Engineer: The target is the DUF3037 domain-containing protein from Intrasporangiaceae, and the binder is a 63-residue minibinder.
Target sequence: MTTLSHPYQYVVIRCVPRVDRGEFVNVAVVLHSQSADVLAIEAHVDEARLRCLHTNVDVDGVRAGLSTLADICAGRQGAGLPVLPTAGKRFGWISAPRSTVLQPGPLHGGVCSDPLVALTELTDAMVR
Starting binder sequence: NIHYHVDIEEAKKKLKELIKKIDKGEKPSFKSEEERLVFIYLLYSIYYNNDDDEKYEKYKKHF

Computed backbone of the complex, before any changes:
Amino acid sequence: MTTLSHPYQYVVIRCVPRVDRGEFVNVAVVLHSQSADVLAIEAHVDEARLRCLHTNVDVDGVRAGLSTLADICAGRQGAGLPVLPTAGKRFGWISAPRSTVLQPGPLHGGVCSDPLVALTELTDAMVR
Amino acid sequence: NIHYHVDIEEAKKKLKELIKKIDKGEKPSFKSEEERLVFIYLLYSIYYNNDDDEKYEKYKKHF
Repeated sequence: MTTLSHPYQYVVIRCVPRVDRGEFVNVAVVLHSQSADVLAIEAHVDEARLRCLHTNVDVDGVRAGLSTLADICAGRQGAGLPVLPTAGKRFGWISAPRSTVLQPGPLHGGVCSDPLVALTELTDAMVR
Repeated sequence: NIHYHVDIEEAKKKLKELIKKIDKGEKPSFKSEEERLVFIYLLYSIYYNNDDDEKYEKYKKHF
């Protein structure tokens, strides 16, 4: 039986169109709650904001990278995807620091009633 | 819906202190149910996800 309150952690996924400049736009939230058995991503790509940082940004590549993160959240198997059996380990992989175009921000946490609603609330606040 | 915010690094430091108290035979205490839930999740994250099921089970029962 699950509890009415669920601890969770999340990262905001940043798009850094020019890694050398370090400027970024938030493009997704990834959230994990072990007690609710939730590992999920919600994404929103604002192409105009990305092009303000880098005129020639590869938006299709950004969307493909976010799709790869969604596959990892779902536990889907495939070439180039990590083989990590638990959602907690997959969240650890997603949230590990990177110097790539898509980067996780700092790890944050909280407690909520419904982690999927929390994911939407955080995405609306931080990404949209 | 979101009703408790967590400073993850501060929570990890406090958990380390609670683990030391448990090892000395002391009973941990919590400010709230939310704090207790956060510590349970951190035990899962730190021990279970790193394949240390023995320590996870050892400490979880005190929370």
Every structure here, and every verdict of stronger or weaker binding, is a computer prediction that no experiment has checked. Take His3Tyr first: does it reduce the binder's predicted affinity for the target?

Analyst: No, it is predicted to leave it about as it is, so the starting design remains the incumbent, meaning the best design so far. Binder residue 3 sits on the first strand. As histidine it hydrogen-bonds to the target's Ser5, pairs backbone to backbone with Val111, and packs against Val111 and Cys112. Tyrosine keeps all of those contacts. Both side chains are aromatic and can hydrogen-bond, which probably explains the tie.

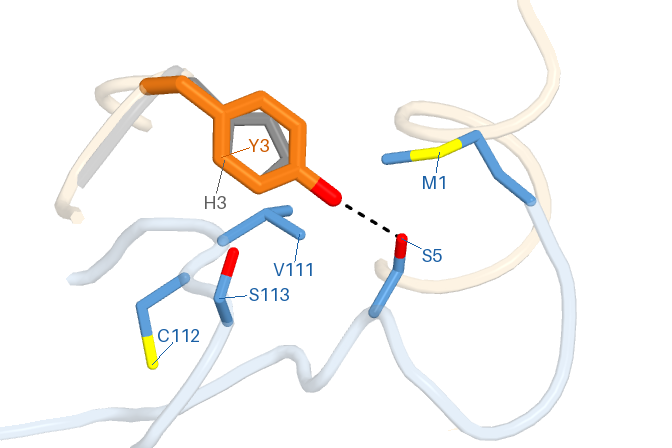
Close-up of His3Tyr, with the old side chain in gray, the new one in orange, and the target's Met1, Ser5, Val111, Cys112 and Ser113 in blue. These views use one predicted model apiece and draw its polar contacts as dashes; only those that persist from model to model count as bonds in the text.

Engineer: Next is Tyr44Val. What is its effect on predicted binding?

Analyst: Neutral, and the incumbent stays. Residue 44 is on the binder's second helix, where tyrosine packs against the target's Gln34. Valine still does so, despite being smaller and lacking the ring. Elsewhere, the binder's Asn49 loses its contact with the target's Lys89. The prediction attaches no clear cost to either change, so the tyrosine ring doesn't seem essential here.

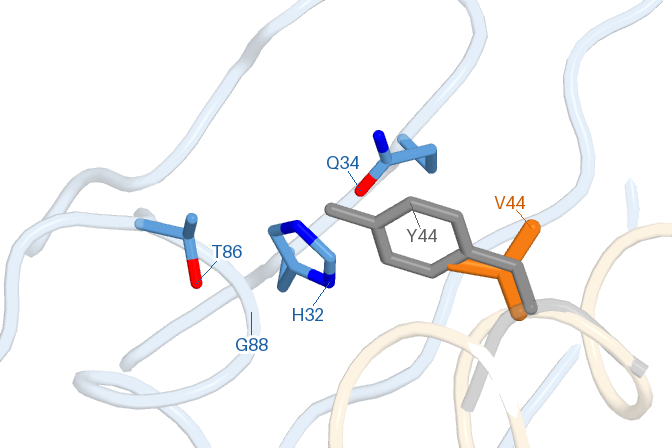
Close-up of Tyr44Val beside the target's His32, Gln34, Thr86 and Gly88.

Engineer: What is the net effect on predicted binding when the incumbent is altered to give the Tyr41Phe variant?

Analyst: No net effect is predicted, and the incumbent is kept. Tyr41, also on the second helix, lies against the target's Pro7, Tyr8, Gln9, His32 and Gln34. It also hydrogen-bonds to both the side chain and the backbone of His32. Phenylalanine has no hydroxyl, and those hydrogen bonds go, but it packs on the same five residues. Around it, the binder's His3 gains contacts with Ser5 and Ser113, while Ile8 loses one with Gln9. The retained aromatic packing may be what holds the prediction level.

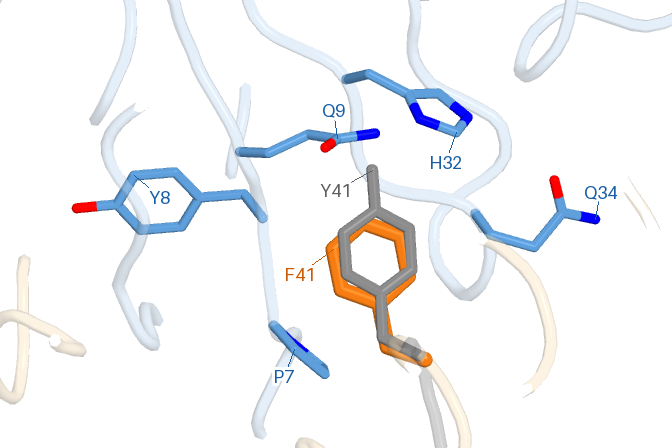
Close-up of Tyr41Phe beside the target's Pro7, Tyr8, Gln9, His32 and Gln34.

Engineer: After the Asn49His substitution, is the predicted binding going down?

Analyst: Yes, it is predicted to go down, so the incumbent is unchanged. Asn49 is further along the second helix, resting on the target's Gly88 and Lys89. Histidine keeps Gly88 but loses Lys89. That loss can't be the whole story, because the same contact disappears in the Tyr44Val trial at no clear cost. The larger ring may simply suit this spot less well.

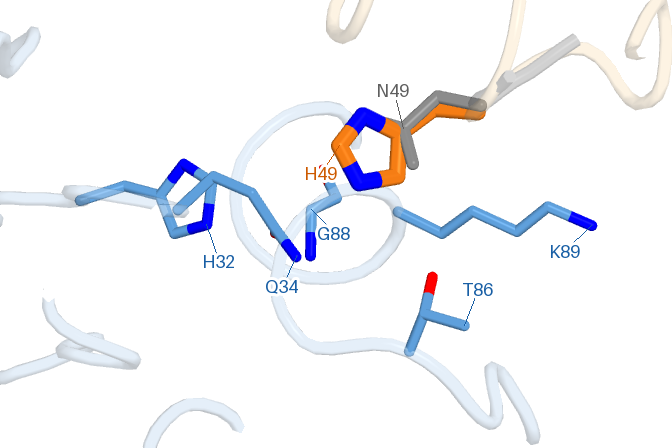
Close-up of Asn49His beside the target's His32, Gln34, Thr86, Gly88 and Lys89.

Engineer: Would the Tyr4Val variant bind the target weaker than the incumbent, or stronger?

Analyst: Stronger, according to the prediction, and Tyr4Val becomes the new incumbent. Residue 4 is on the binder's first strand, paired backbone to backbone with the target's Val111 and packing on it. Valine preserves both contacts, while Asn49 again loses Lys89. The contact list therefore doesn't show where the gain comes from. One inference is that a compact hydrophobic side chain suits Val111 better than a bulky ring.

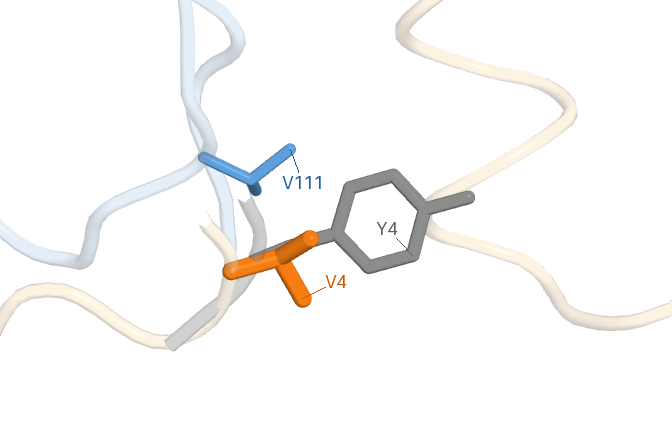
Close-up of Tyr4Val beside the target's Val111.

Engineer: Here is a statement to judge: Glu34Lys/Tyr41Ser would impair recognition of the target. True?

Analyst: True, recognition is predicted to be impaired, and by a wide margin. The incumbent stands. Both residues are on the second helix. Glu34 packs on the target's Val111, whereas Lys34 moves to Ser5. Tyr41 has its broad set of contacts and its hydrogen bonds to His32, whereas Ser41 keeps only Pro7. The binder's Ile8 also loses Gln9, and Leu37 loses Ser5. Serine is too small to replace the ring's surface, which may contribute, but the charge reversal at 34 comes with it and the two can't be separated.

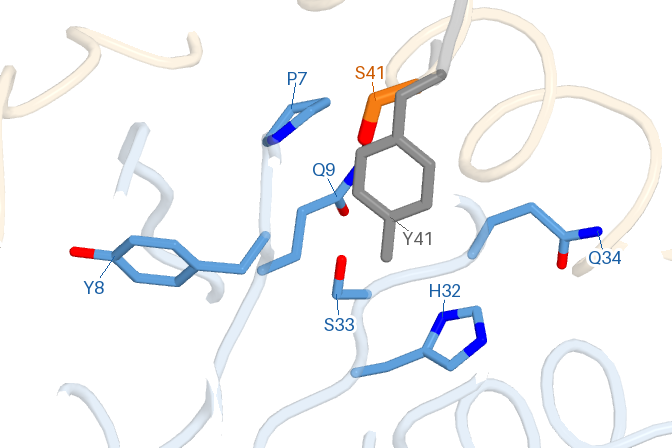
Close-up of Tyr41Ser beside the target's Pro7, Tyr8, Gln9, His32, Ser33 and Gln34.

Engineer: Does His5Met reduce the binder's predicted affinity for the target?

Analyst: No, it is predicted to leave it about level, and the incumbent holds. His5 is on the first strand but makes only marginal contact with the target's Gly109 and Gly110. Methionine grazes those two as well as Tyr8 and Tyr10. With so little contact before or after, a small effect is unsurprising.

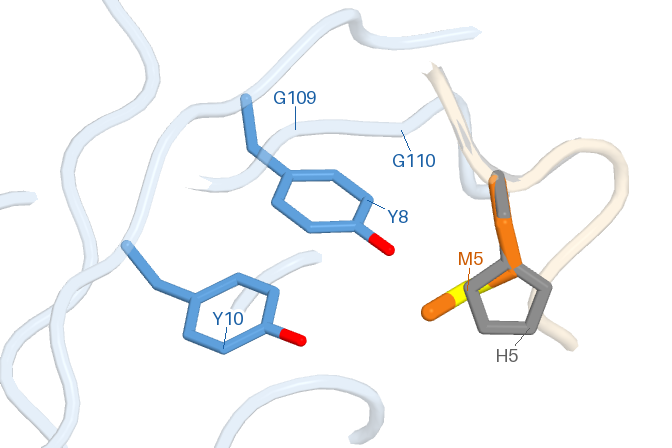
Close-up of His5Met beside the target's Tyr8, Tyr10, Gly109 and Gly110.

Engineer: And Ile8Thr: what is its effect on predicted binding?

Analyst: Negative, strongly so, and the incumbent remains. Ile8 is on the binder's first helix, packed against the target's Gln9, His108 and Gly109. Threonine touches Leu107 and His108, and its side chain gains a hydrogen bond to the backbone of Gly109. That new bond evidently doesn't rescue the prediction. Threonine is smaller and more polar than isoleucine, so lost hydrophobic contact is the likely reason. This is a single substitution, so the drop belongs to position 8 alone.

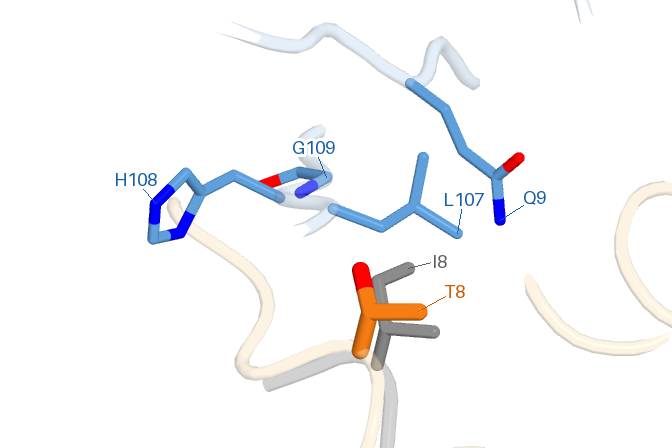
Close-up of Ile8Thr beside the target's Gln9, Leu107, His108 and Gly109.

Engineer: What is the net effect on predicted binding when the incumbent is altered to give the Asn1Lys/Glu34Arg variant?

Analyst: A large net loss in binding is predicted, and the incumbent is kept. Asn1, in the loop at the start of the binder, pairs backbone to backbone with the target's Ser113. Its side chain hydrogen-bonds to the backbone of Ser113 and Asp114, and it packs on Val117. Glu34 packs on Val111. The variant's placement on the target isn't predicted reliably, so its new contacts can't be read. Both changes add positive charge, which may be unwelcome, but the trial doesn't show which one matters.

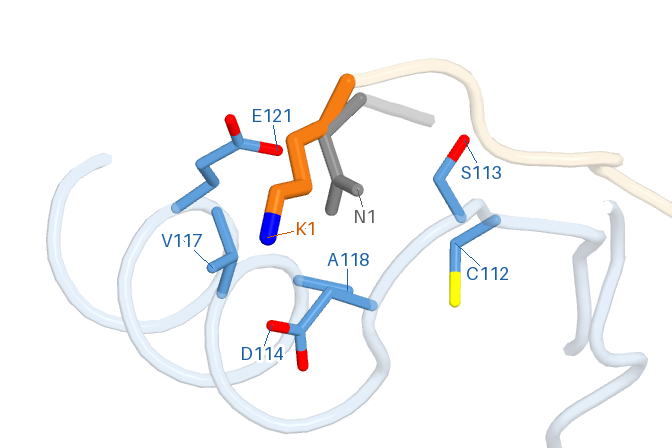
Close-up of Asn1Lys, with the variant laid onto the earlier design's pose, beside the target's Cys112, Ser113, Asp114, Val117, Ala118 and Glu121.

Engineer: After the His3Lys/Tyr41Asp substitutions, is the predicted binding going down?

Analyst: No, it is predicted to stay about level, so the incumbent doesn't change. Lys3 keeps the backbone pairing with the target's Val111, hydrogen-bonds to Ser5 and packs on Cys112. It gives up His3's packing on Ser5, Val111 and Ser113 and its hydrogen bond to Ser113. Asp41 retains only Pro7 from Tyr41's wide set of contacts. So much lost contact would suggest a weaker binder, and the contacts don't explain why the prediction holds steady.

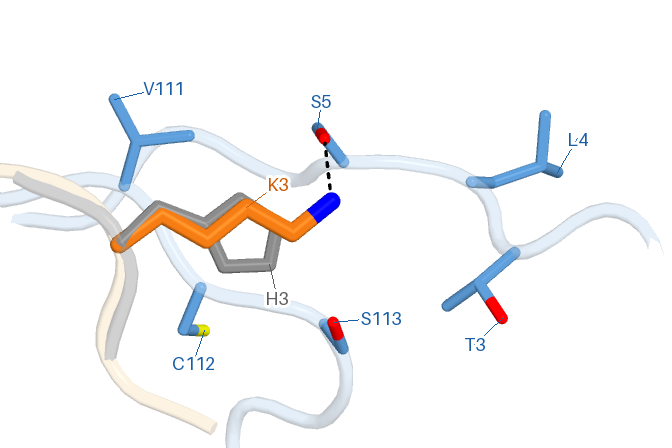
Close-up of His3Lys beside the target's Thr3, Leu4, Ser5, Val111, Cys112 and Ser113.

Engineer: Would the Asn1Ser/Asn49Asp variant bind the target weaker than the incumbent, or stronger?

Analyst: Stronger is the prediction, and both substitutions carry forward into the new incumbent. Ser1 keeps Asn1's contacts with the target's Ser113, Asp114 and Val117. It adds a hydrogen bond to the Ser113 side chain, and one from its own backbone to Glu121. Asp49 still packs on Gly88, now also touches Lys89, and hydrogen-bonds to Thr86. The binder's Tyr41 gains a hydrogen bond to Gln9. A negative charge near Lys89 is plausibly favorable, though the pair shares the credit.

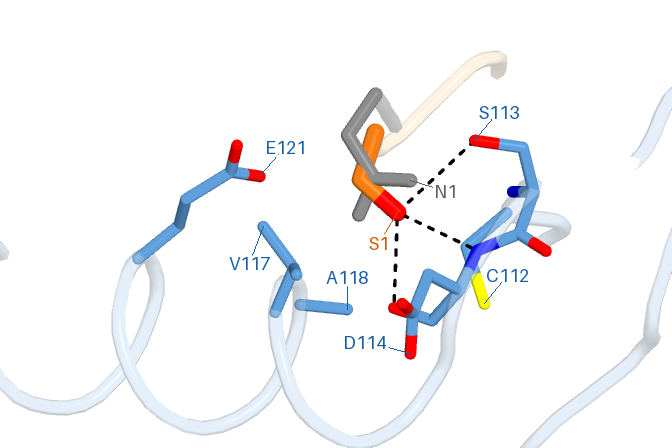
Close-up of Asn1Ser beside the target's Cys112, Ser113, Asp114, Val117, Ala118 and Glu121.

Engineer: Another statement: Ile2Trp/Glu34Asn would impair recognition of the target. True?

Analyst: Not true; recognition is predicted to improve, and this pair joins the incumbent. Ile2, in the opening loop, packs on the target's Ala118 and Leu122, with a backbone hydrogen bond to Glu121. Trp2 packs instead on Ser5, Val111, Cys112 and Ser113, and its backbone hydrogen-bonds to Ser113. Asn34 keeps Glu34's contact with Val111 and adds a hydrogen bond to Ser5. Nearby, the binder's His3 gains Tyr8 and Leu122, while Val6 loses its packing on Gly109. Tryptophan's large aromatic surface may help, but its share can't be separated from asparagine's.

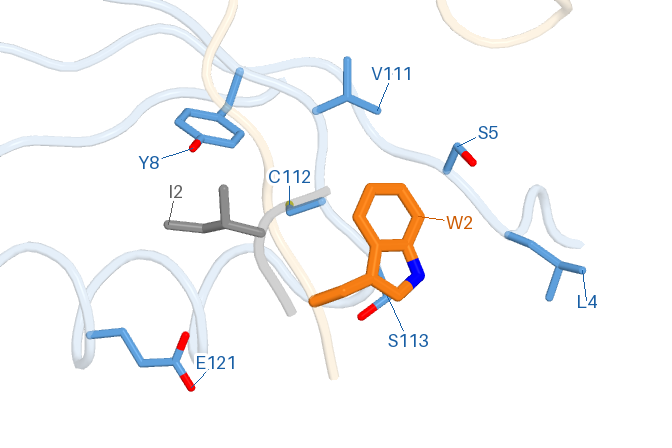
Close-up of Ile2Trp beside the target's Leu4, Ser5, Tyr8, Val111, Cys112, Ser113 and Glu121.

Engineer: Does Tyr41Glu/Asp51Ile reduce the binder's predicted affinity for the target?

Analyst: Yes, it is predicted to reduce it greatly, and the incumbent stays put. Glu41 packs on the target's Pro7, Ser33 and Gln34 and hydrogen-bonds to the backbone of Gln34 and Ser35. It loses Tyr41's contacts with Tyr8, Gln9 and His32. Asp51, in the loop after the second helix, forms a salt bridge with Lys89, whereas Ile51 only grazes that lysine. The binder's Ile8 picks up Leu107. An uncharged isoleucine can't replace the salt bridge, a likely contributor, but the two changes arrive together.

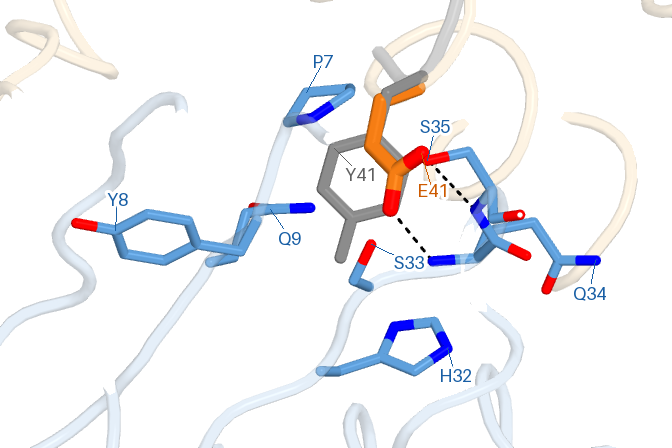
Close-up of Tyr41Glu beside the target's Pro7, Tyr8, Gln9, His32, Ser33, Gln34 and Ser35.

Engineer: Ser1Pro, then. What is its effect on predicted binding?

Analyst: Neutral, and the incumbent is retained. In the current incumbent, Ser1 has only its packing on the target's Val117; the hydrogen bonds it showed earlier are no longer present. Proline packs on Val117 too. With that one contact preserved, a level result makes sense.

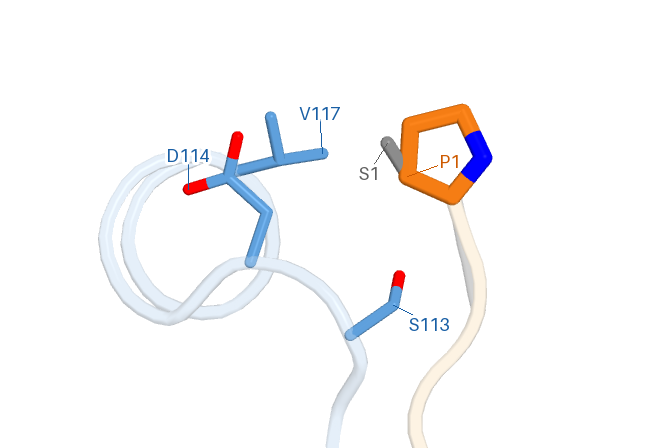
Close-up of Ser1Pro beside the target's Ser113, Asp114 and Val117.

Engineer: What is the net effect on predicted binding when the incumbent is altered to give the Val4Trp variant?

Analyst: A net loss in binding is predicted, and the incumbent keeps Val4. Trp4 still pairs backbone to backbone with the target's Val111, but its packing on that residue is gone. The bulk of tryptophan is the probable problem, in line with the earlier gain when tyrosine gives way to valine here.

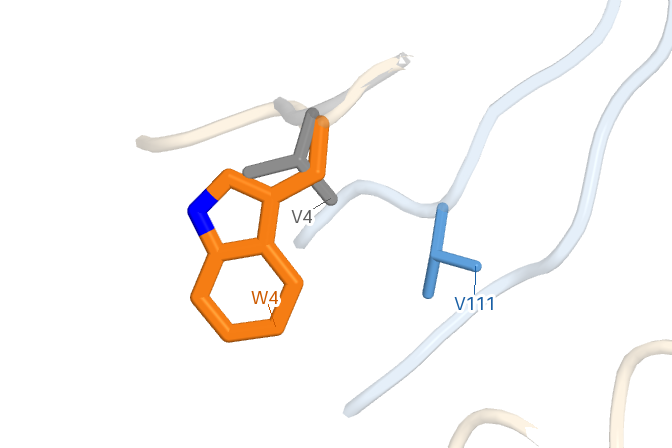
Close-up of Val4Trp beside the target's Val111.

Engineer: After the Val6Gly/Asp49Thr substitutions, is the predicted binding going down?

Analyst: Yes, it is predicted to go down, and far down; the incumbent survives. Val6, on the first strand, pairs backbone to backbone with the target's Gly109 and packs on Gly110. Asp49 packs on Gly88. The variant has no dependable predicted placement, so there are no new contacts to compare. Glycine removes a hydrophobic side chain and threonine removes a negative charge. Either could hurt, and nothing here tells them apart.

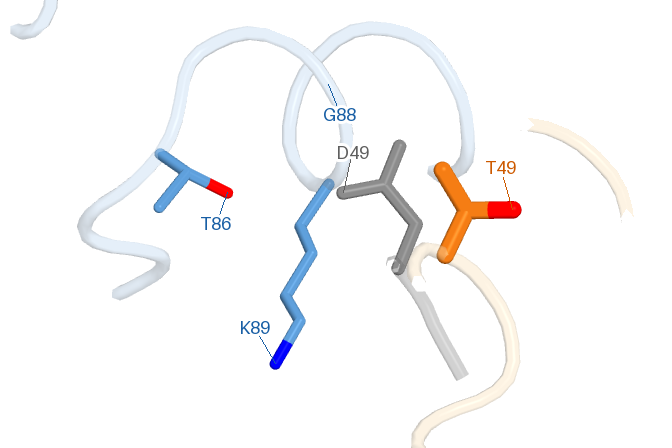
Close-up of Asp49Thr beside the target's Thr86, Gly88 and Lys89.

Engineer: Would the Trp2Tyr/Tyr44Glu variant bind the target weaker than the incumbent, or stronger?

Analyst: Weaker, by the prediction, so the incumbent is unchanged. Tyr2 keeps the backbone hydrogen bonds to the target's Ser113 and packs on Cys112 and Ser113. It gains a hydrogen bond to Ser5 but loses the packing on Ser5 and Val111. Glu44 still packs on and hydrogen-bonds to Gln34, as Tyr44 does. The binder's Ser1 loses Val117. Tyrosine's smaller aromatic surface is a plausible reason, though Glu44 can't be cleared.

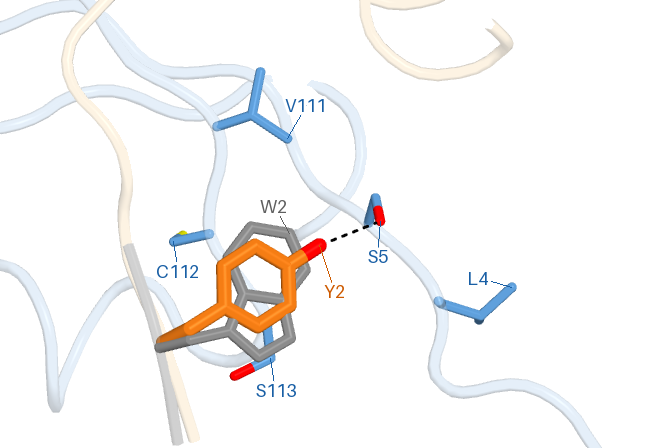
Close-up of Trp2Tyr beside the target's Leu4, Ser5, Val111, Cys112 and Ser113.

Engineer: Which design stands as the overall best, and how does it compare with the start?

Analyst: It is the incumbent carrying Asn1Ser, Ile2Trp, Tyr4Val, Glu34Asn and Asn49Asp, and it is predicted to bind far better than the starting design.
Final binder sequence: SWHVHVDIEEAKKKLKELIKKIDKGEKPSFKSENERLVFIYLLYSIYYDNDDDEKYEKYKKHF

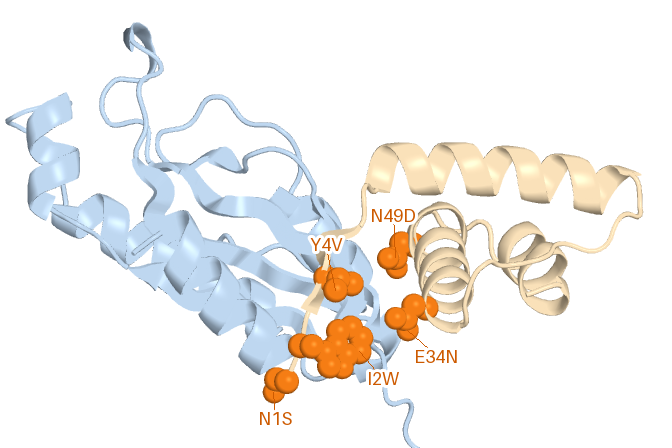
The whole final complex, with the target in pale blue, the binder in pale orange, and the side chains that differ from the start shown as orange spheres.

Engineer: What, then, does this target want from a binder?

Analyst: The predictions favor a first strand that pairs with the target's Val111 and Gly109 and carries modest hydrophobic side chains. At position 4, compact valine is preferred over tyrosine or tryptophan. Position 8 needs a hydrophobic residue such as isoleucine; threonine alone is very costly. Valine at 6 looks worth keeping, though glycine was tried only alongside another change.

At position 2, a large aromatic, tryptophan, appears best for covering Ser5, Val111, Cys112 and Ser113, with the caveat that both trials there involve pairs. Position 1 accepts small, uncharged serine or proline. Positions 3 and 5 look tolerant.

On the second helix, position 34 seems to favor neutral, polar asparagine near Ser5 and Val111. Lysine and arginine there both appear in much weaker pairs, so a basic residue is best avoided. Position 41 is safest as an aromatic, tyrosine or phenylalanine. Serine and glutamate occur in poor pairs, yet aspartate occurs in a level one, so that advice is tentative. Position 44 can lose its ring without clear cost.

Near Lys89, acidic residues are favored: aspartate at 49, where histidine alone is worse, and aspartate at 51, which forms the salt bridge. The evidence for both aspartates comes from paired changes, so they are sensible defaults rather than settled rules.